Editing a minibinder against a Bacteroidota immunity protein

The target was immunity protein 26 of a polymorphic toxin system from Bacteroidota, or possibly one domain of it. The site spanned several strands, where charged and aromatic side chains lay close together, and neighboring loops bearing hydrophobic residues.

Target sequence: MIKSQLILDIFDLIFEDFEFEERLRHQIPFLKEGKTEHSTIGLFVYFDAERGIEKYKIPTENIETKDINGNAIERIDGVHLKNSELKILADINVHIKAGIIDCVEIWNMINDYPTTEPSKYELEQVWVKSKKRKLIRD

The binder was a 78-residue minibinder that met this surface mainly through its second and third helices.

Starting binder sequence: SPATPADREELKDYTLEEFAANMAEFRAIAHKYFLEVERLVAEGAPAADILAASGMKNYYRLRENKFFRVYNELKAQQ

All structures and outcomes here were computed predictions, and none was checked by experiment. Each mutant was made from, and compared with, the best design up to that point, called the parent sequence.

With glutamate in place of Arg61, in the binder's third helix, predicted binding came out far weaker than for the parent sequence. Arg61 had formed salt bridges with target Asp91 and Glu105 and rested against Trp107. The mutant could not be placed reliably on the target, plausibly because a negative charge now faced those acidic residues.

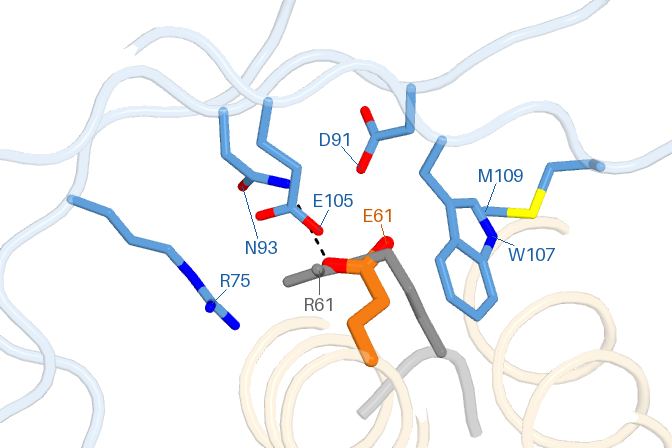
Glutamate in place of binder Arg61, with the old side chain gray, the new one orange and target residues, including Asp91, Glu105 and Trp107, blue. Only one of the repeated predictions is pictured each time, with dashes for its possible hydrogen bonds; a bond that most other predictions lack is treated as absent in the text.

Alanine in place of Glu38, in the second helix, was checked in silico and looked like a downgrade. Glu38 had hydrogen-bonded to target His80 and paired with Lys82, whereas alanine only grazed His80. Those polar contacts seemed to be worth more than any relief from the nearby negative charge of target Glu124.

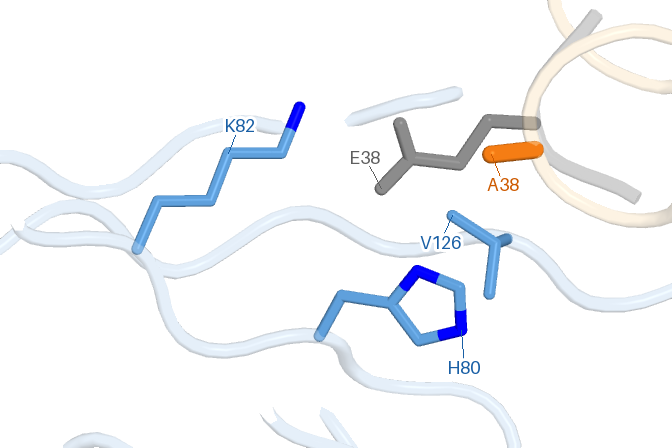
Alanine in place of binder Glu38, beside target His80, Lys82 and Val126.

The binder with phenylalanine in place of Val41 and valine in place of Ile50 was a weaker predicted hit than the parent sequence. In the second helix, Phe41 still lay against target Val126 and Lys132, but the backbone hydrogen bond to Lys132 was gone. In the third, Val50 kept the contact with target Val128. The lost bond may have mattered, though neither edit was tried alone.

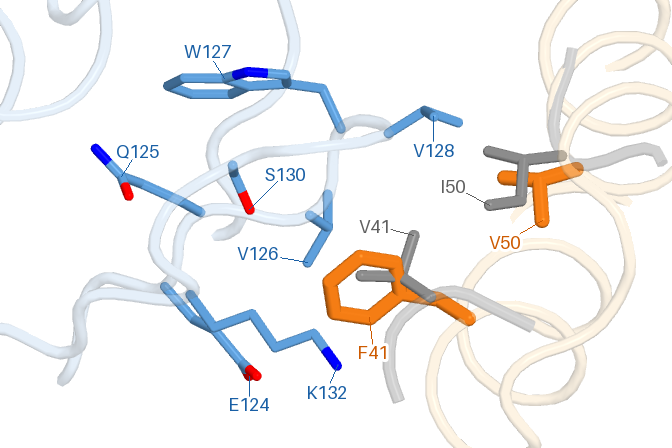
Phenylalanine in place of binder Val41 and valine in place of Ile50, near target Val126, Val128 and Lys132.

With proline in place of Glu38, computed binding was far weaker than for the parent sequence, and no dependable complex emerged. Proline lacks the backbone amide hydrogen that a helix relies on, so distortion of the second helix could explain why it cost more than alanine had.

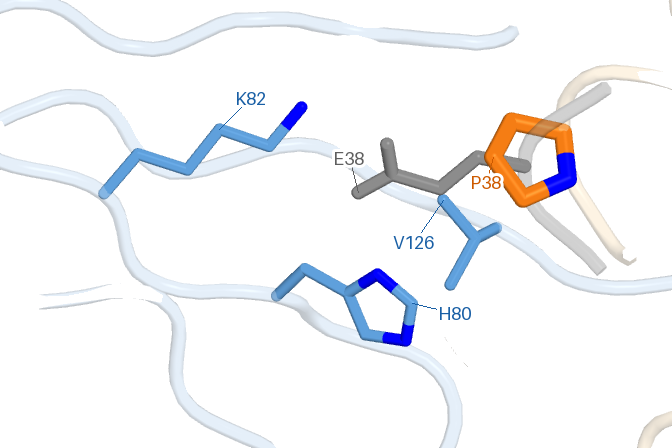
Proline in place of binder Glu38, laid onto the parent sequence's pose near target His80, Lys82 and Val126.

Checked in silico, leucine in place of His31 looked like a large upgrade, and this mutant became the parent sequence. Like the histidine, the leucine reached from the second helix to target Met109 and Ile110, and binder Val37 gained a contact with target Val126. A nonpolar side chain probably suited that hydrophobic loop better than a polar imidazole ring.

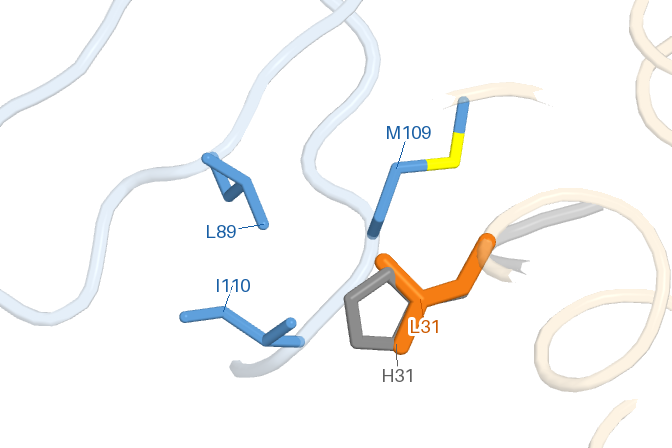
Leucine in place of binder His31, beside target Leu89, Met109 and Ile110.

The binder with tyrosine in place of Leu31 was modelled as a weaker hit than the parent sequence. Tyrosine kept the contacts with target Met109 and Ile110 and extended to Leu89. The contacts alone did not explain the decline.

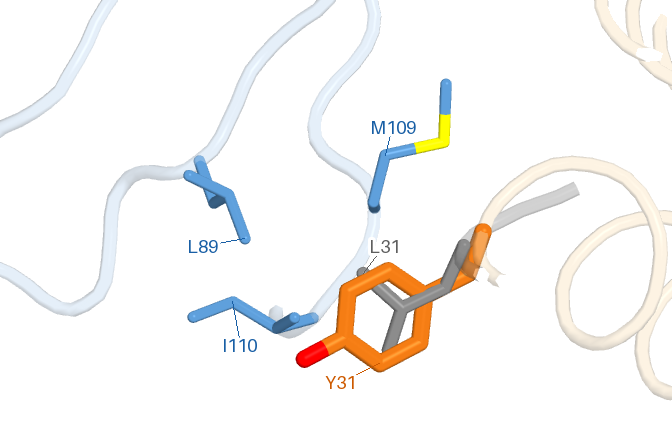
Tyrosine in place of binder Leu31, beside target Leu89, Met109 and Ile110.

With alanine in place of Phe34, predicted binding came out weaker than for the parent sequence. From the second helix, the ring had covered target His80, Leu89, Ala90, Asp91 and Met109, while alanine reached only Met109. Lost packing was a possible cause, at least in this parent sequence.

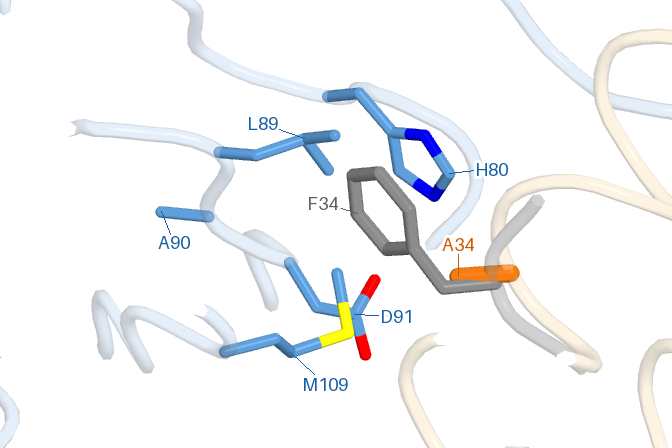
Alanine in place of binder Phe34, facing target His80, Leu89, Asp91 and Met109.

Glutamine in place of Arg27 and tyrosine in place of Leu31 were checked together in silico and looked like a large downgrade. Arg27, in the second helix, had lain along target Ile41 and Met109; glutamine instead hydrogen-bonded to the backbone of Asn108 and Met109. Tyr31 again reached target Leu89. Since tyrosine alone had cost less, the glutamine appeared to add to the loss despite its new bonds.

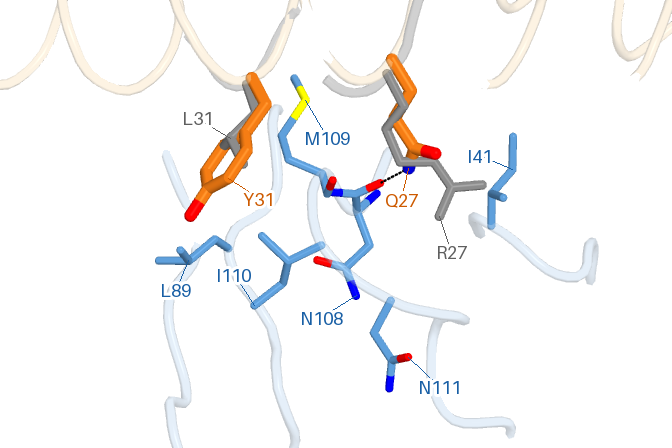
Glutamine in place of binder Arg27 and tyrosine in place of Leu31, near target Ile41, Leu89, Asn108 and Met109.

The binder with glutamine in place of Arg27 and alanine in place of Lys57 was a far weaker predicted hit, with no trustworthy placement on the target. Lys57, in the third helix, had formed a salt bridge with target Asp91, hydrogen-bonded to His80 and touched Met109. Both edits removed long, positively charged side chains from a rather acidic site, and their shares of the loss could not be separated.

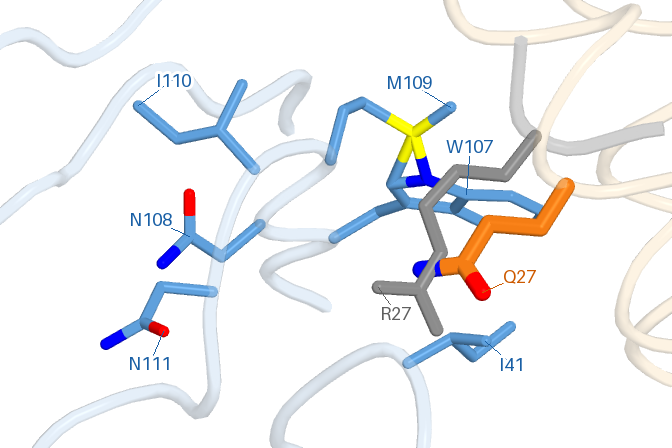
Glutamine in place of binder Arg27, near target Ile41, Trp107 and Met109.

With arginine in place of Ala30 and methionine in place of Leu51, computed binding was about equal to that of the parent sequence, which was retained. Ala30, in the second helix, had touched target Met109; arginine added a salt bridge to Asp91, packing against Trp107 and hydrogen bonds to the backbone of Trp107 and Asn108. In the third helix, Leu51 had rested on target Asn69 and Val128, but methionine merely brushed Val128. Gain and loss may have cancelled.

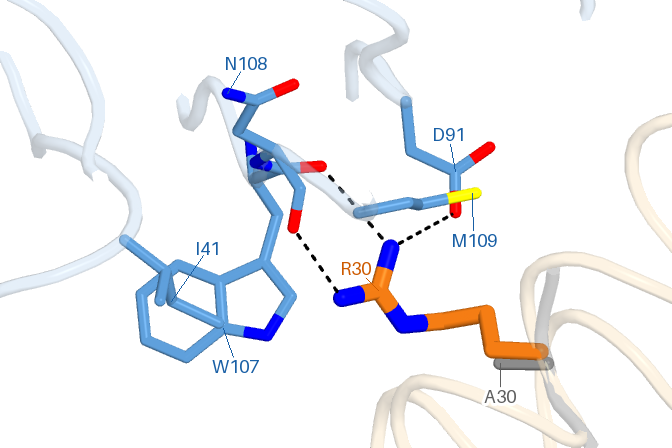
Arginine in place of binder Ala30, near target Asp91, Trp107, Asn108 and Met109.

Checked in silico, proline in place of Glu38 with aspartate in place of Glu64 looked like a large downgrade. Pro38 held no stable contact, the binder shifted, and its Val37 and Val41 came away from target Val126. Asp64, in the third helix, kept the glutamate's hydrogen bond and packing with target Trp107. Proline was the likelier cause, given its effect alone in the starting design.

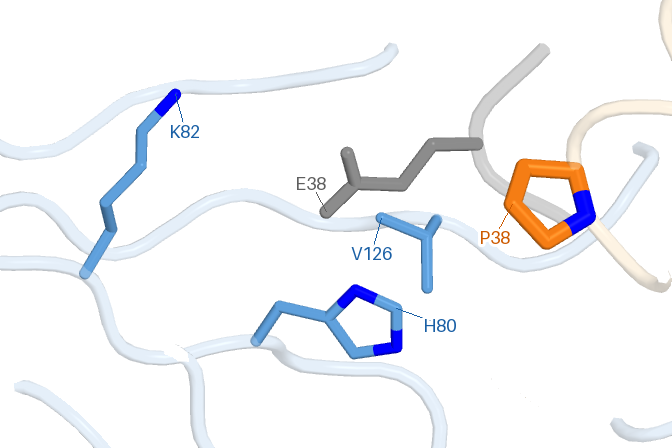
Proline in place of binder Glu38, beside target His80, Lys82 and Val126.

The binder with aspartate in place of Asn58 was predicted to be a hit comparable to the parent sequence, and the edit was not kept. This third-helix asparagine had only skimmed target Asn71, Arg75, Asp77 and Asp91, whereas aspartate formed a salt bridge with Arg75. The surrounding acidic residues may have offset that attraction.

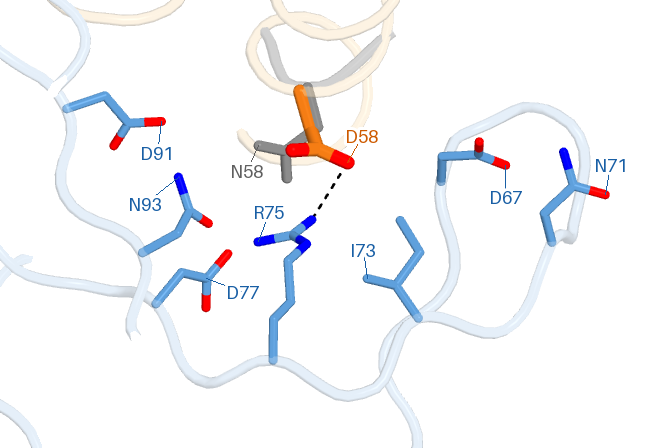
Aspartate in place of binder Asn58, near target Asn71, Arg75, Asp77 and Asp91.

With lysine in place of Leu31, modelled binding came out weaker than for the parent sequence. Lysine still lay against target Met109 and Ile110, but its charge was probably unwelcome beside those nonpolar side chains. A new salt bridge from binder Lys57 to target Asp77 did not make up the difference.

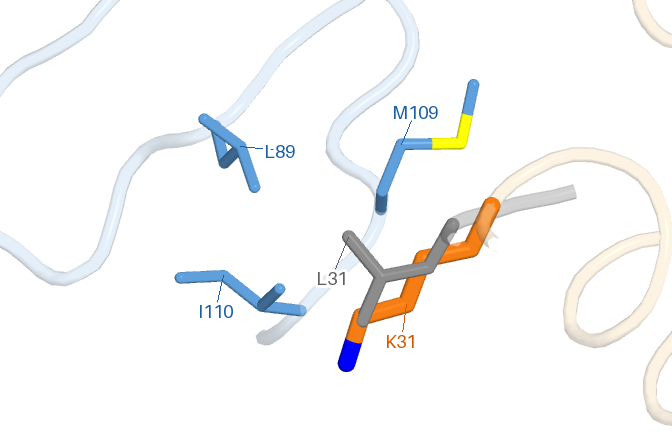
Lysine in place of binder Leu31, beside target Leu89, Met109 and Ile110.

Phenylalanine in place of Leu31 and aspartate in place of Glu64 were checked in silico and looked like a wash, so the parent sequence stood. Phe31 added target Leu89 to the leucine's contacts, and Asp64 held Trp107 on the target as glutamate had. Binder Phe34 lost touch with target Asp91. Both edits preserved the general chemistry of their positions, which may be why little changed.

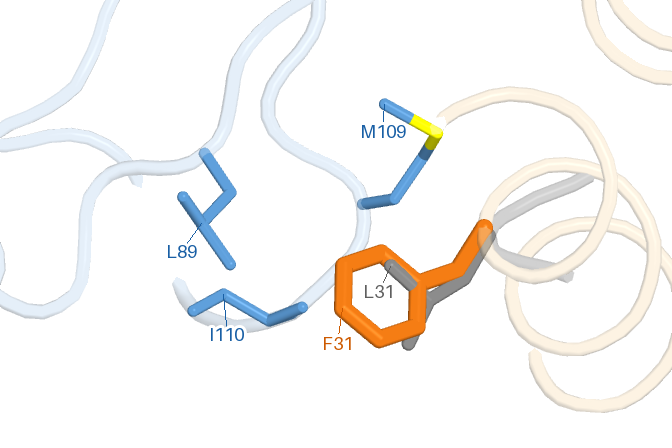
Phenylalanine in place of binder Leu31, beside target Leu89, Met109 and Ile110.

The binder with leucine in place of Phe34 and glutamine in place of Arg61 was a weaker predicted hit than the parent sequence. Leucine kept the ring's contacts except for target Ala90. Glutamine hydrogen-bonded to target Asp91 and stayed against Trp107, but the salt bridges to Asp91 and Glu105 disappeared. The missing charge was a plausible cause, although this mutant did not isolate it.

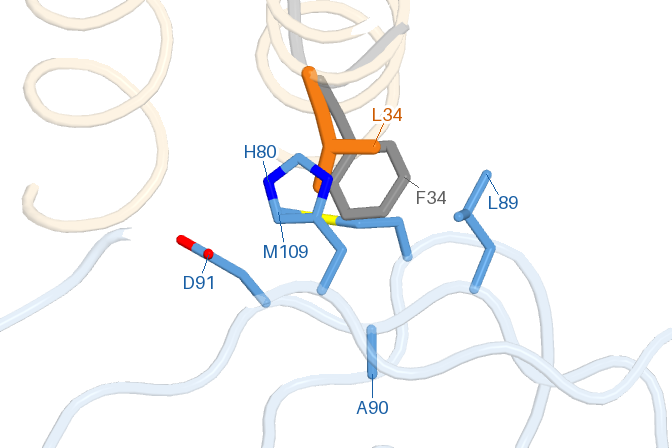
Leucine in place of binder Phe34, facing target His80, Leu89, Ala90 and Met109.

With valine in place of Glu38 and isoleucine in place of Val41, computed binding came out far weaker than for the parent sequence. Val38 could not reproduce the polar bonds to target His80 and Lys82. Ile41 kept target Val126 but lost Trp127 and Lys132, including the backbone hydrogen bond, and the binder shifted. Together the edits seemed to loosen this stretch of the second helix from the target.

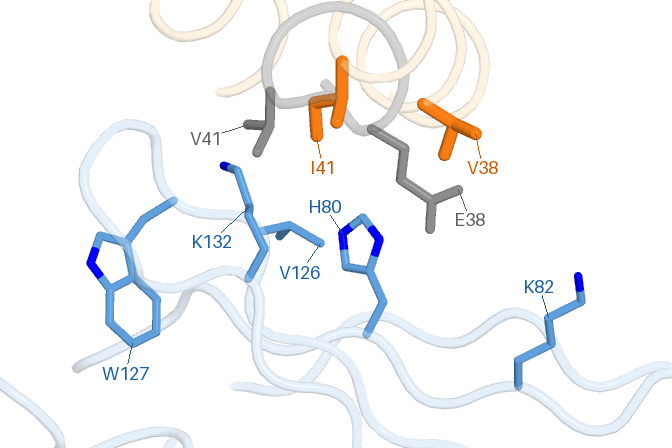
Valine in place of binder Glu38 and isoleucine in place of Val41, near target His80, Lys82, Val126 and Lys132.

Checked in silico, lysine in place of Ser1 with tryptophan in place of Leu31 looked like a large downgrade. Ser1, in the binder's opening loop, had made a backbone hydrogen bond to target Glu37, and Leu31 had sat against target Met109 and Ile110. No reliable complex emerged. Tryptophan may have been too bulky, but either edit could have been responsible.

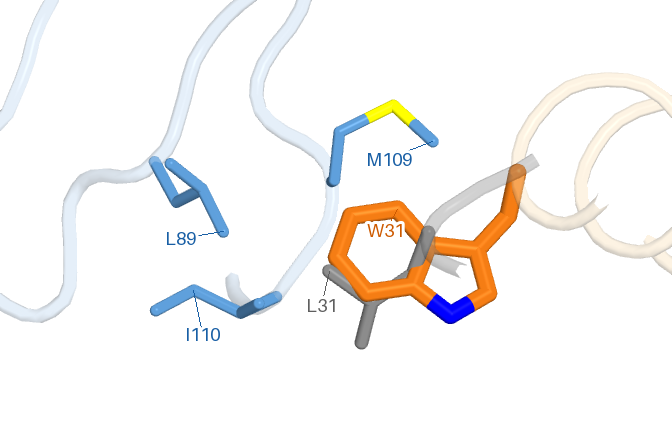
Tryptophan in place of binder Leu31, beside target Leu89, Met109 and Ile110.

The binder with tyrosine in place of Leu31 and tryptophan in place of Glu64 was a far stronger predicted hit, and both edits entered the parent sequence. Trp64 gave up the hydrogen bond to target Trp107 but spread across Ser39, Ile41 and Trp107. Tyr31 lay against target Leu89, Met109 and Ile110, while binder Arg27 gained packing with target Trp107 and a hydrogen bond to the Asn108 backbone. Because tyrosine alone had been a downgrade, the gain pointed to tryptophan, probably through its broad nonpolar surface. Whether it needed the tyrosine was not tested.

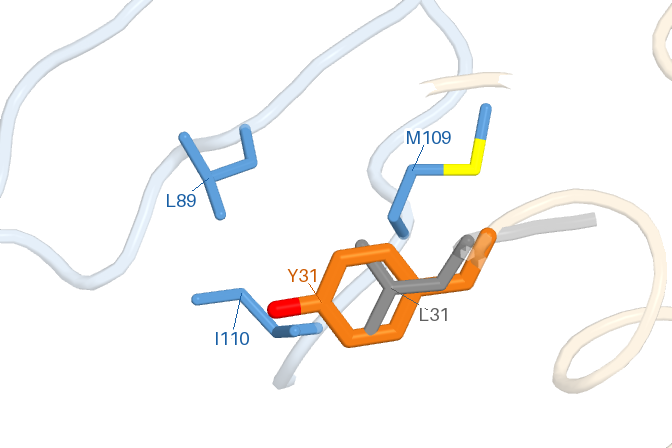
Tyrosine in place of binder Leu31, beside target Leu89, Met109 and Ile110.

With glycine in place of Phe34, computed binding was about equal to that of the parent sequence, and the edit was not kept. The ring had covered target His80, Leu89, Ala90 and Met109, whereas glycine scarcely reached His80 and Met109. Binder Arg27 also lost contacts with target Asn108, Met109 and Ile110. The contacts did not explain this tolerance; perhaps the ring mattered less with Tyr31 and Trp64 present than when alanine was tried.

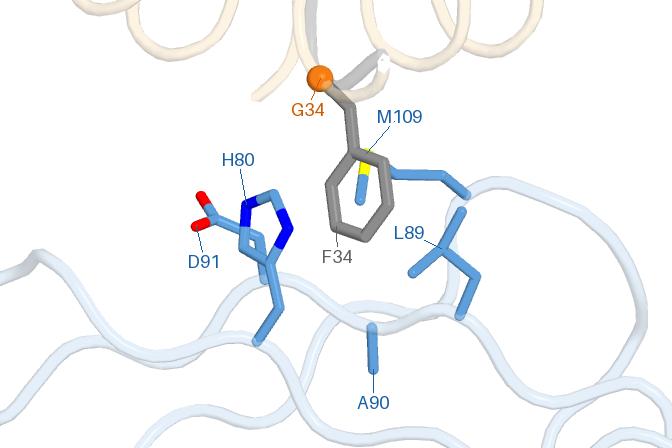
Glycine in place of binder Phe34, facing target His80, Leu89, Ala90 and Met109.

The best design overall carried tyrosine in place of the starting His31 and tryptophan in place of Glu64. It was predicted to bind far more strongly than the starting design, through a confidently modelled interface.

Final binder sequence: SPATPADREELKDYTLEEFAANMAEFRAIAYKYFLEVERLVAEGAPAADILAASGMKNYYRLRWNKFFRVYNELKAQQ

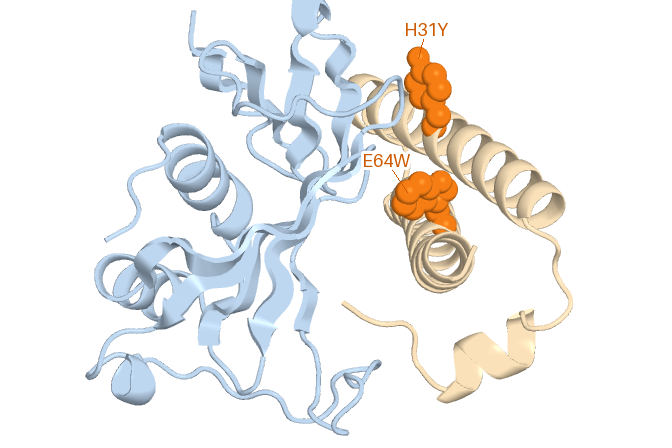
The final complex, with the target pale blue, the binder pale orange and the changed side chains, Tyr31 and Trp64, as orange spheres.

The predictions favored a binder that covered the target's nonpolar side chains and paired with its charges. At binder position 64 they pointed to a large aromatic side chain over target Ser39, Ile41 and Trp107. At position 31, against target Met109 and Ile110, leucine outperformed histidine and lysine, while tyrosine came out ahead only alongside Trp64. The value of binder Phe34 appeared to depend on the surrounding sequence.

Among charged residues, the predictions favored binder Arg61 facing target Asp91 and Glu105, and binder Glu38 facing target His80 and Lys82. Less direct evidence from paired edits supported keeping the binder's long, basic Arg27 and Lys57, and its compact Val41 against target Val126. The predictions argued against a negative charge at binder position 61, proline or a small nonpolar residue at 38, and lysine, or possibly tryptophan, at 31.